Q: The target is a DUF5680 domain-containing protein from a Candidatus Bathyarchaeota archaeon.

Target sequence: MELEDFLVMAKKSTNGSQEAEPVQLNDGSKEYRFEMENYVFRDRFFGGNPFVGEEVVYWKGDPIWSMNYYGKATSRTPEEVFKFLTKVLGAVEKKKPYRGTERFSDGLWEYRFMSRGNVYSFWGEEEVINNGIKVHWLRFHGGEIGEQPINTIGV

Starting binder: MKEIEFRIKAKSRAIVKLPDGQKVRVYYWNEETKEFLPTLSIKRAKDGKISLYSAGDYDYKVILLD

Folding the sequences together gives this model.
Amino acid sequence: MELEDFLVMAKKSTNGSQEAEPVQLNDGSKEYRFEMENYVFRDRFFGGNPFVGEEVVYWKGDPIWSMNYYGKATSRTPEEVFKFLTKVLGAVEKKKPYRGTERFSDGLWEYRFMSRGNVYSFWGEEEVINNGIKVHWLRFHGGEIGEQPINTIGV
Amino acid sequence: MKEIEFRIKAKSRAIVKLPDGQKVRVYYWNEETKEFLPTLSIKRAKDGKISLYSAGDYDYKVILLD
């Protein structure tokens, strides 16, 4: 199973699922976990609005990939934004498995993200528009992580 | 009903009908270890169901919690 396939499965099972329940941690955060075969996924996040979090993937116990995000709902009813975002996150695709799909619409609700790089080194941003009004923004970045990526460039 | 077993075909989704608000733990069959292992996913049924996506062909088991 490739990393991208695991990410899609993990995210659809957790932050992209209306039915998923995170665990409350004693540091003030909440956390989703998902494990299959040799992969473990963690999504640990703080706050309600604005919010910050990080996703980490482990292979055989070693962290190999991560994404950080920071976002805010700018609506007077942020719960509606978060409900829509969960639906969007549930549409995550293998090609760019960062947030949701690059574009998603449901009536007057519109979502998009833009990114640069690839799954191994990327950054980007997303927004939600409701009835022509921007009601959410978020920035994200991440990629592969390891102890010594020393000669990855120029050799 | 204490547990439900089913298979999900790769890149597809299964709907499991459950009493609304029913909490479950999700397990999968690991071919290497020859046992059901926890996915660590905990779900609560909404609108009388849960939905599970699978990227590969796996056997699943949901265990109902009370």
């Amino acid at each position: 199973m490739e990393l991208e396939d695991f990410l899609v499965m993990a995210k659809k099972s957790t932050n992209g699922s209306q039915e998923a329940e995170p665990v409350q941690l004693n540091d003030g955060s909440k956390e989703y976990r998902f494990e299959m075969e040799n992969y473990v996924f963690r999504d640990r996040f703080f706050g309600g609005n604005p919010f910050v979090g990080e996703e980490v993937v482990y292979w055989k116990g070693d962290p190999i990939w991560s994404m950080n995000y920071y976002g805010k709902a700018t609506s007077r009813t942020p719960e509606e934004v978060f409900k829509f975002l969960t639906k969007v996150l549930g549409a995550v695709e293998k090609k760019k498995p960062y947030r949701g799909t690059e574009r998603f619409s449901d009536g007057l609700w519109e979502y998009r993200f833009m990114s640069r790089g690839n799954v191994y080194s990327f950054w980007g941003e997303e927004e939600v528009i409701n009835n022509g009004i921007k009601v959410h923004w978020l920035r994200f970045h991440g990629g592969e992580i390891g102890e010594q990526p020393i000669n990855t460039i120029g050799v | 009903m204490k547990e439900i077993e089913f298979r999900i075909k790769a890149k597809s989704r299964a709907i499991v009908k459950l009493p609304d608000g029913q909490k479950v733990r999700v397990y999968y069959w690991n071919e290497e270890t020859k046992e059901f292992l926890p996915t660590l996913s905990i779900k609560r049924a909404k609108d009388g169901k849960i939905s599970l996506y699978s990227a590969g062909d796996y056997d699943y088991k949901v265990i109902l919690l009370d």

A: All structures and effects described here are computed predictions, and real binding may differ.

Q: With histidine in place of Asn30, arginine in place of Ile50 and tyrosine in place of Ala55, how well is the binder predicted to bind?

A: Probably far less well, so the starting design remains the template. Ile50 lies against the target's Glu19 and Ala55 against its Asp5 and Met9, while Asn30 only grazes its Glu37. The mutant has no reliable pose, and no single mutation can be blamed.

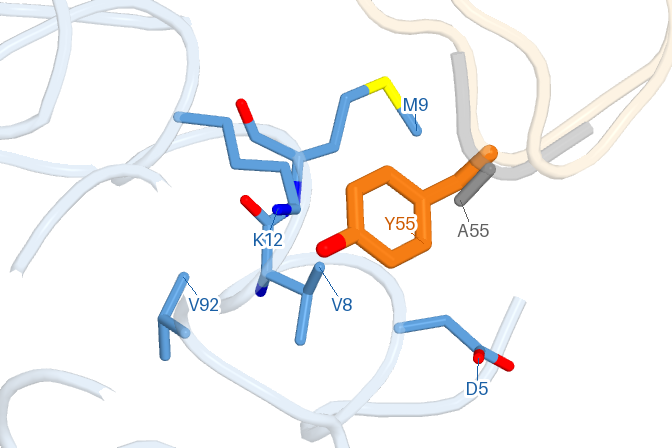
Tyrosine in place of Ala55, overlaid on the earlier pose near target Asp5, Val8, Met9 and Lys12, with the old side chain gray, the new one orange and target residues blue. The close-ups each come from a single predicted structure, whose polar contacts are dashed; the discussion ignores those that don't recur across predictions.

Q: What happens to affinity with tyrosine in place of Leu40?

A: Predicted affinity rises, and this becomes the template. Both side chains rest on the target's Arg33 and Glu35 from a binder loop, but a flat ring may cover those long side chains better. The gain comes despite binder Lys43 losing contact with target Ser13.

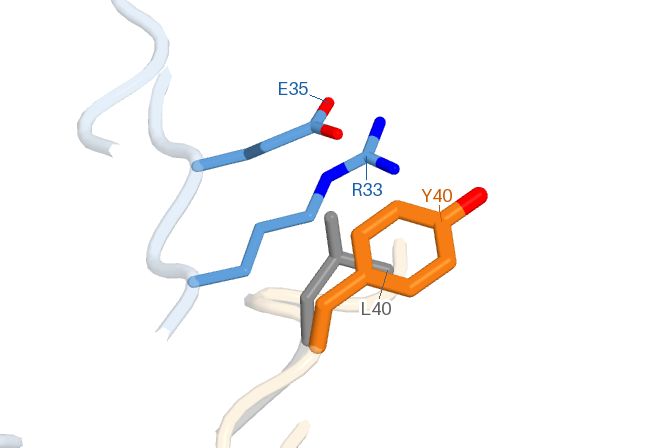
Tyrosine in place of Leu40, with target Arg33 and Glu35.

Q: Going by predicted affinity, is a design with isoleucine in place of Tyr40, threonine in place of Ile42 and leucine in place of Ala55 worth synthesizing?

A: No, it is predicted to bind far worse, and the template stays. The mutations remove the ring from the target's Arg33 and Glu35, alter a strand residue whose backbone bonds to its Glu21, and add bulk beside its Met9. No dependable pose emerges to show which matters.

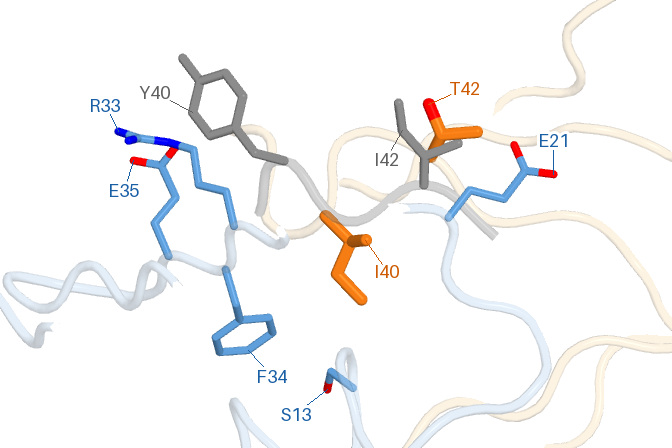
Isoleucine in place of Tyr40 and threonine in place of Ile42, with target Ser13, Glu21, Arg33, Phe34 and Glu35.

Q: Does leucine in place of Ser41 help, hurt or do neither?

A: It is predicted to help, and it joins the template. The small loop serine hardly reaches the target's Ser13, Arg33 and Phe34. Leucine settles against Ser13 and Phe34, probably filling spare room and burying hydrophobic surface.

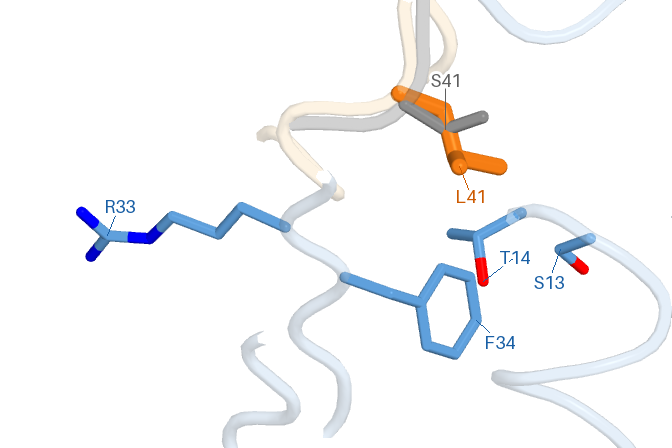
Leucine in place of Ser41, with target Ser13, Thr14, Arg33 and Phe34.

Q: What is the net effect of valine in place of Ala55?

A: A predicted gain, which is carried forward. In the template, this loop alanine touches only the target's Met9, whereas valine also reaches its Met1 and Asp5. The extra nonpolar surface seems to suit the methionines, outweighing a lost contact between binder Tyr60 and target Met36.

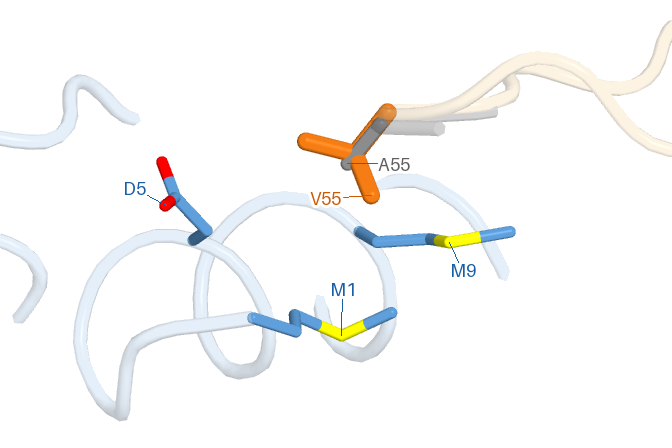
Valine in place of Ala55, with target Met1, Asp5 and Met9.

Q: Would you keep or drop tryptophan in place of Tyr53?

A: Either would do, as modelled binding barely shifts, so the template keeps tyrosine. On this binder strand, tyrosine leans on the target's helical Lys12. Tryptophan adds its Val8 and Met9, and binder Tyr60 gains target Met9 and Met36. The contacts don't explain why this brings no benefit.

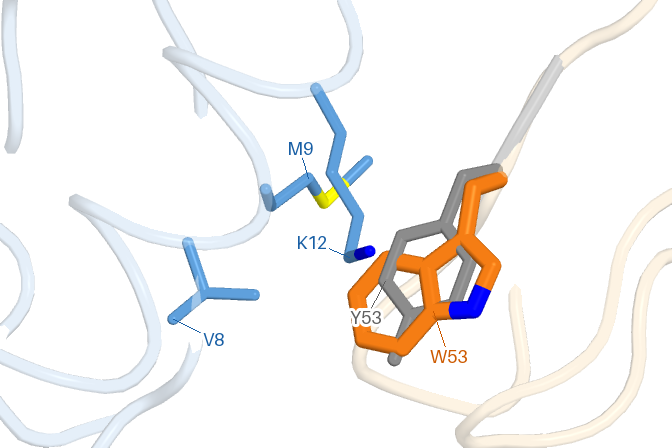
Tryptophan in place of Tyr53, with target Val8, Met9 and Lys12.

Q: With lysine in place of Tyr28, how well is the binder expected to bind?

A: Probably far less well, so tyrosine stays. From its strand, it lies against the target's Met36 and hydrogen-bonds to the backbone of target Glu37. With lysine, there is no convincing pose. A flexible, charged chain is presumably a poor substitute for a ring against methionine.

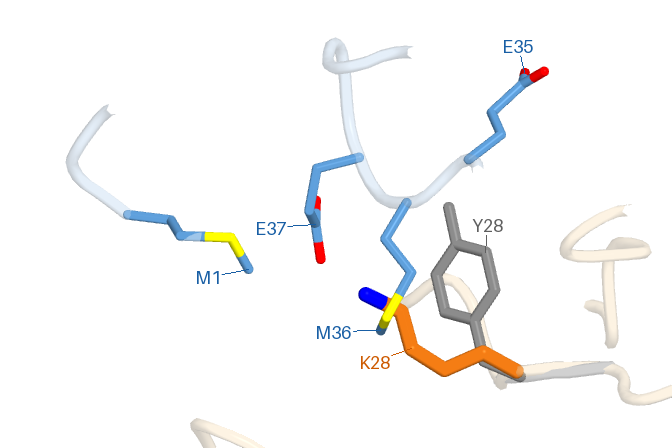
Lysine in place of Tyr28, overlaid on the earlier pose near target Met1, Glu35, Met36 and Glu37.

Q: What happens to affinity with arginine in place of Lys43, threonine in place of Ser51 and alanine in place of Val55?

A: Predicted affinity falls steeply, and none is kept. Lys43 has a salt bridge to the target's Glu19 and a hydrogen bond to its Ser17. Arginine loses both, though it still touches Glu19 and bonds to the backbone of target Ser13. Threonine preserves the backbone bond to Glu19, while alanine gives up the target's Met1 and Asp5. Undoing the valine gain probably contributes, but the shares can't be separated.

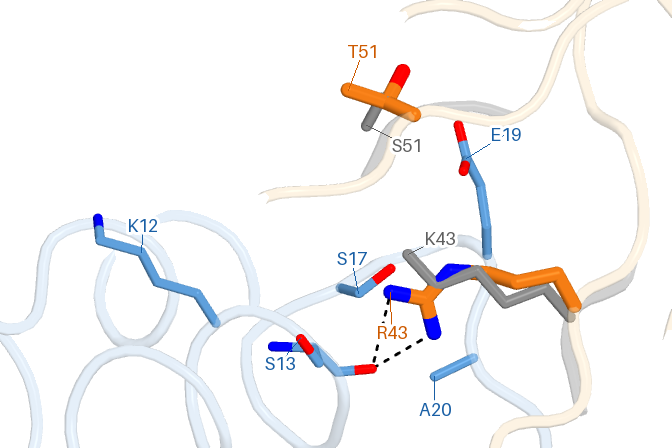
Arginine in place of Lys43 and threonine in place of Ser51, with target Lys12, Ser13, Ser17, Glu19 and Ala20.

Q: Is a design with arginine in place of Lys23 worth synthesizing?

A: Probably not, since predicted binding looks unchanged, and the template stands. Either positive side chain makes a salt bridge from this strand to the target's Glu21. Binder Ile42 also gains contact with Glu21, to no evident advantage.

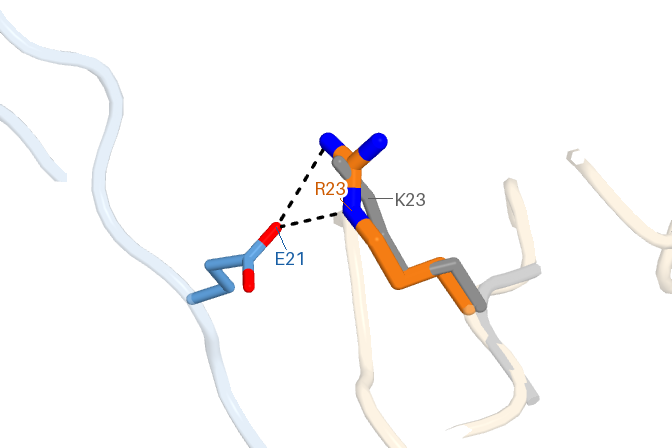
Arginine in place of Lys23, with target Glu21.

Q: How do you rate valine in place of Ile15?

A: Neutral in the prediction, so isoleucine stays. Neither side chain at this strand position makes lasting contact with the target.

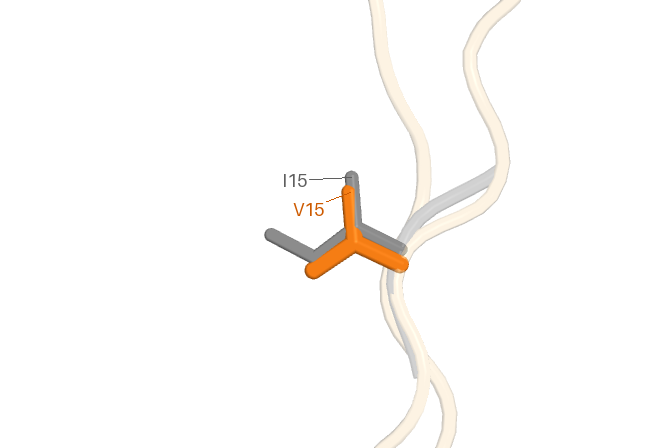
Valine in place of Ile15, with no target residue close enough to draw.

Q: What is the net effect of isoleucine in place of Leu52?

A: Essentially none is expected, and it isn't adopted. The strand leucine only brushes the target's Ser13, so isoleucine gives up little by losing it. Binder Tyr60 picks up target Met36 without apparent benefit.

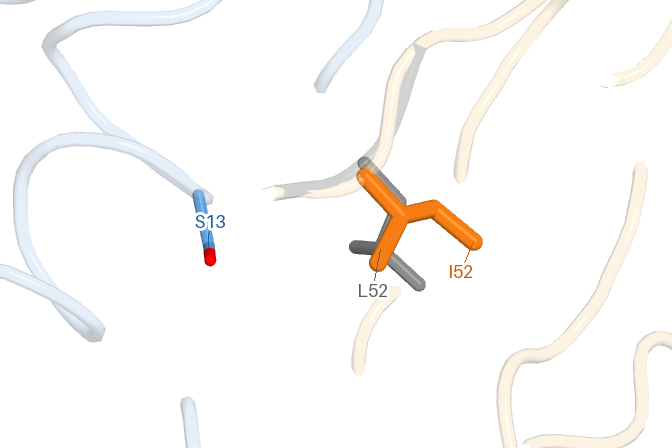
Isoleucine in place of Leu52, with target Ser13.

Q: Would you keep or drop threonine in place of Ser51 on its own?

A: Either way, predicted binding is about the same, and serine stays. Both bond through their backbone to the target's Glu19, and threonine adds another hydrogen bond to it. This suggests threonine was not the main cause of the earlier steep loss.

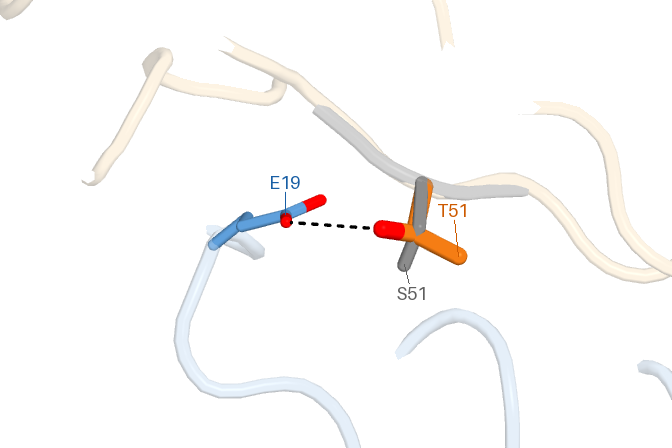
Threonine in place of Ser51, with target Glu19.

Q: With glycine in place of Met1, arginine in place of Lys23 and leucine in place of Lys43, how well is the binder predicted to bind?

A: Probably better, and all three enter the template. Leucine trades lysine's bonds to the target's Ser17 and Glu19 for packing against its Glu19 and Ala20. Arginine keeps the salt bridge to target Glu21 and, like binder Ile42, now lies against it. Binder position 1 has no lasting target contact before or after. Since arginine alone is neutral, leucine is a plausible source of the gain, but no design isolates it.

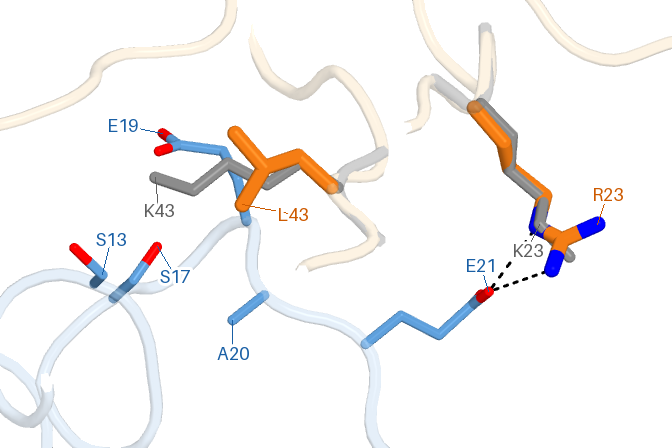
Leucine in place of Lys43 and arginine in place of Lys23, with target Ser13, Ser17, Glu19, Ala20 and Glu21.

Q: What happens to affinity with isoleucine in place of Glu5?

A: Predicted affinity holds steady, and glutamate stays. This position on the binder's first strand has no persistent target contact, whether charged or hydrophobic.

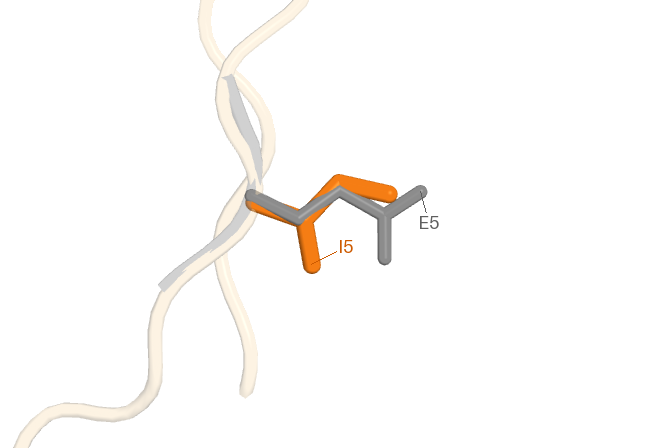
Isoleucine in place of Glu5, with no target residue close enough to draw.

Q: Is a design with proline in place of Leu43 worth synthesizing?

A: No, it is predicted to bind worse, so leucine remains. Proline still touches the target's Glu19, as binder Ile50 now does, but loses its Ala20. Target Glu21 also loses its salt bridge with binder Arg23, and its backbone bond and packing with binder Ile42. Proline's constrained backbone probably distorts the strand that pairs with this target loop.

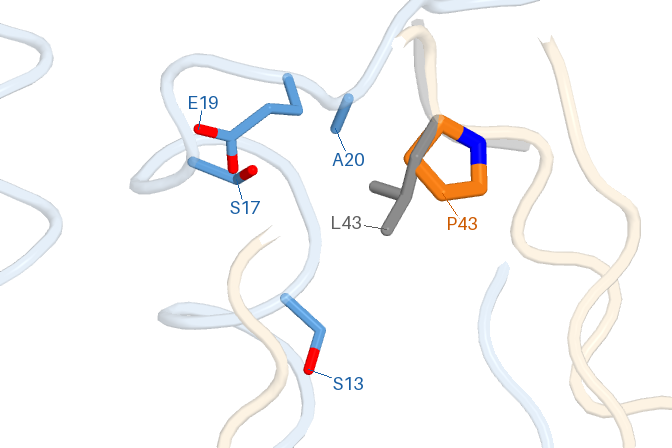
Proline in place of Leu43, with target Ser13, Ser17, Glu19 and Ala20.

Q: Does tryptophan in place of Tyr28 help or hurt?

A: It is predicted to be neutral, and tyrosine stays. Tryptophan keeps the packing against the target's Met36 and Glu37 but loses the hydrogen bond to the Glu37 backbone. Taken with the lysine result, this suggests that aromatic packing matters more than that bond.

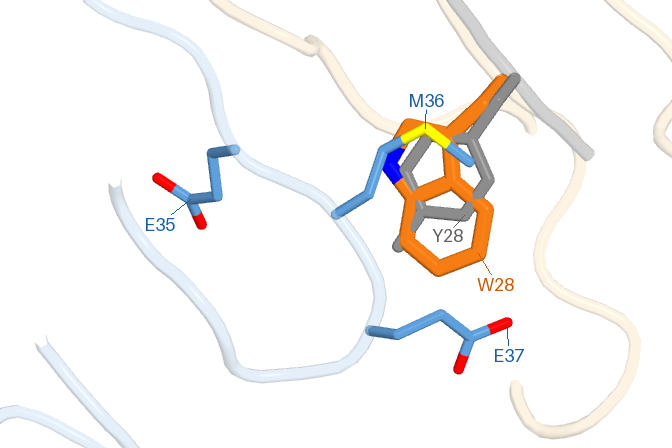
Tryptophan in place of Tyr28, with target Glu35, Met36 and Glu37.

Q: What is the net effect of threonine in place of Pro38?

A: Little or none is expected, so proline stays. Both only skim the target's Glu35 from this binder strand.

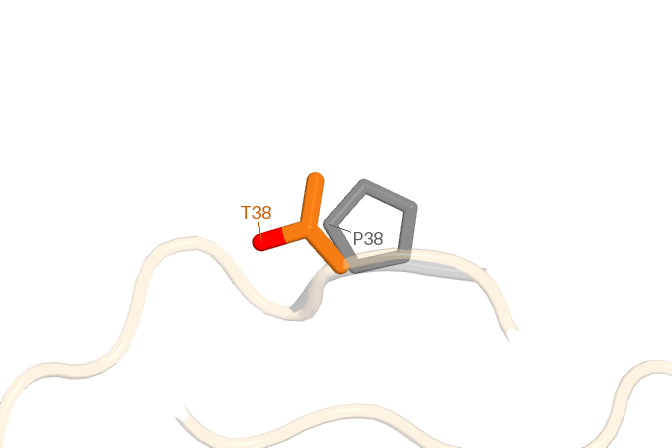
Threonine in place of Pro38, with no target residue close enough to draw.

Q: Which design is best overall?

A: The template carrying Gly1, Arg23, Tyr40, Leu41, Leu43 and Val55. It is predicted to bind far better than the starting design, with a confidently modelled interface.

Final binder: GKEIEFRIKAKSRAIVKLPDGQRVRVYYWNEETKEFLPTYLILRAKDGKISLYSVGDYDYKVILLD

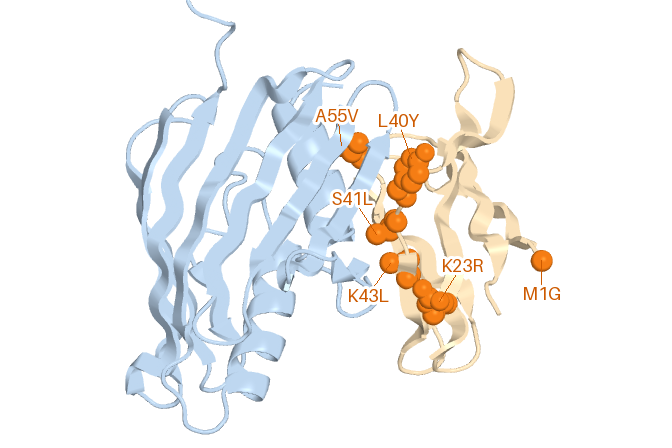
The final complex, with the target pale blue, the binder pale orange and side chains that differ from the start as orange spheres.

Q: What does this target want from a binder?

A: The predictions favor hydrophobic packing around a framework of backbone hydrogen bonds, which join binder Thr39 to target Glu35, Ile42 to target Glu21, and Arg44 and Ser51 to target Glu19. Binder Arg23, Arg44 and Lys49 supply positive charge for the target's Glu21 and Glu19.

The clearest predicted gains come from an aromatic ring at binder position 40 over target Arg33 and Glu35, leucine at 41 against target Ser13 and Phe34, and valine at 55 against target Met1, Asp5 and Met9. Binder position 28 favors an aromatic beside target Met36, and either tyrosine or tryptophan serves at 53. Leucine at 43 looks suitable, though its own contribution is uncertain.

The predictions argue against lysine at binder position 28, proline at 43 and a return to alanine at 55. Residues larger than valine at 55 appear only in poorly faring combinations, so they remain in doubt. The swaps tried at 5, 15, 38 and 52, which have little target contact, offer no predicted gain.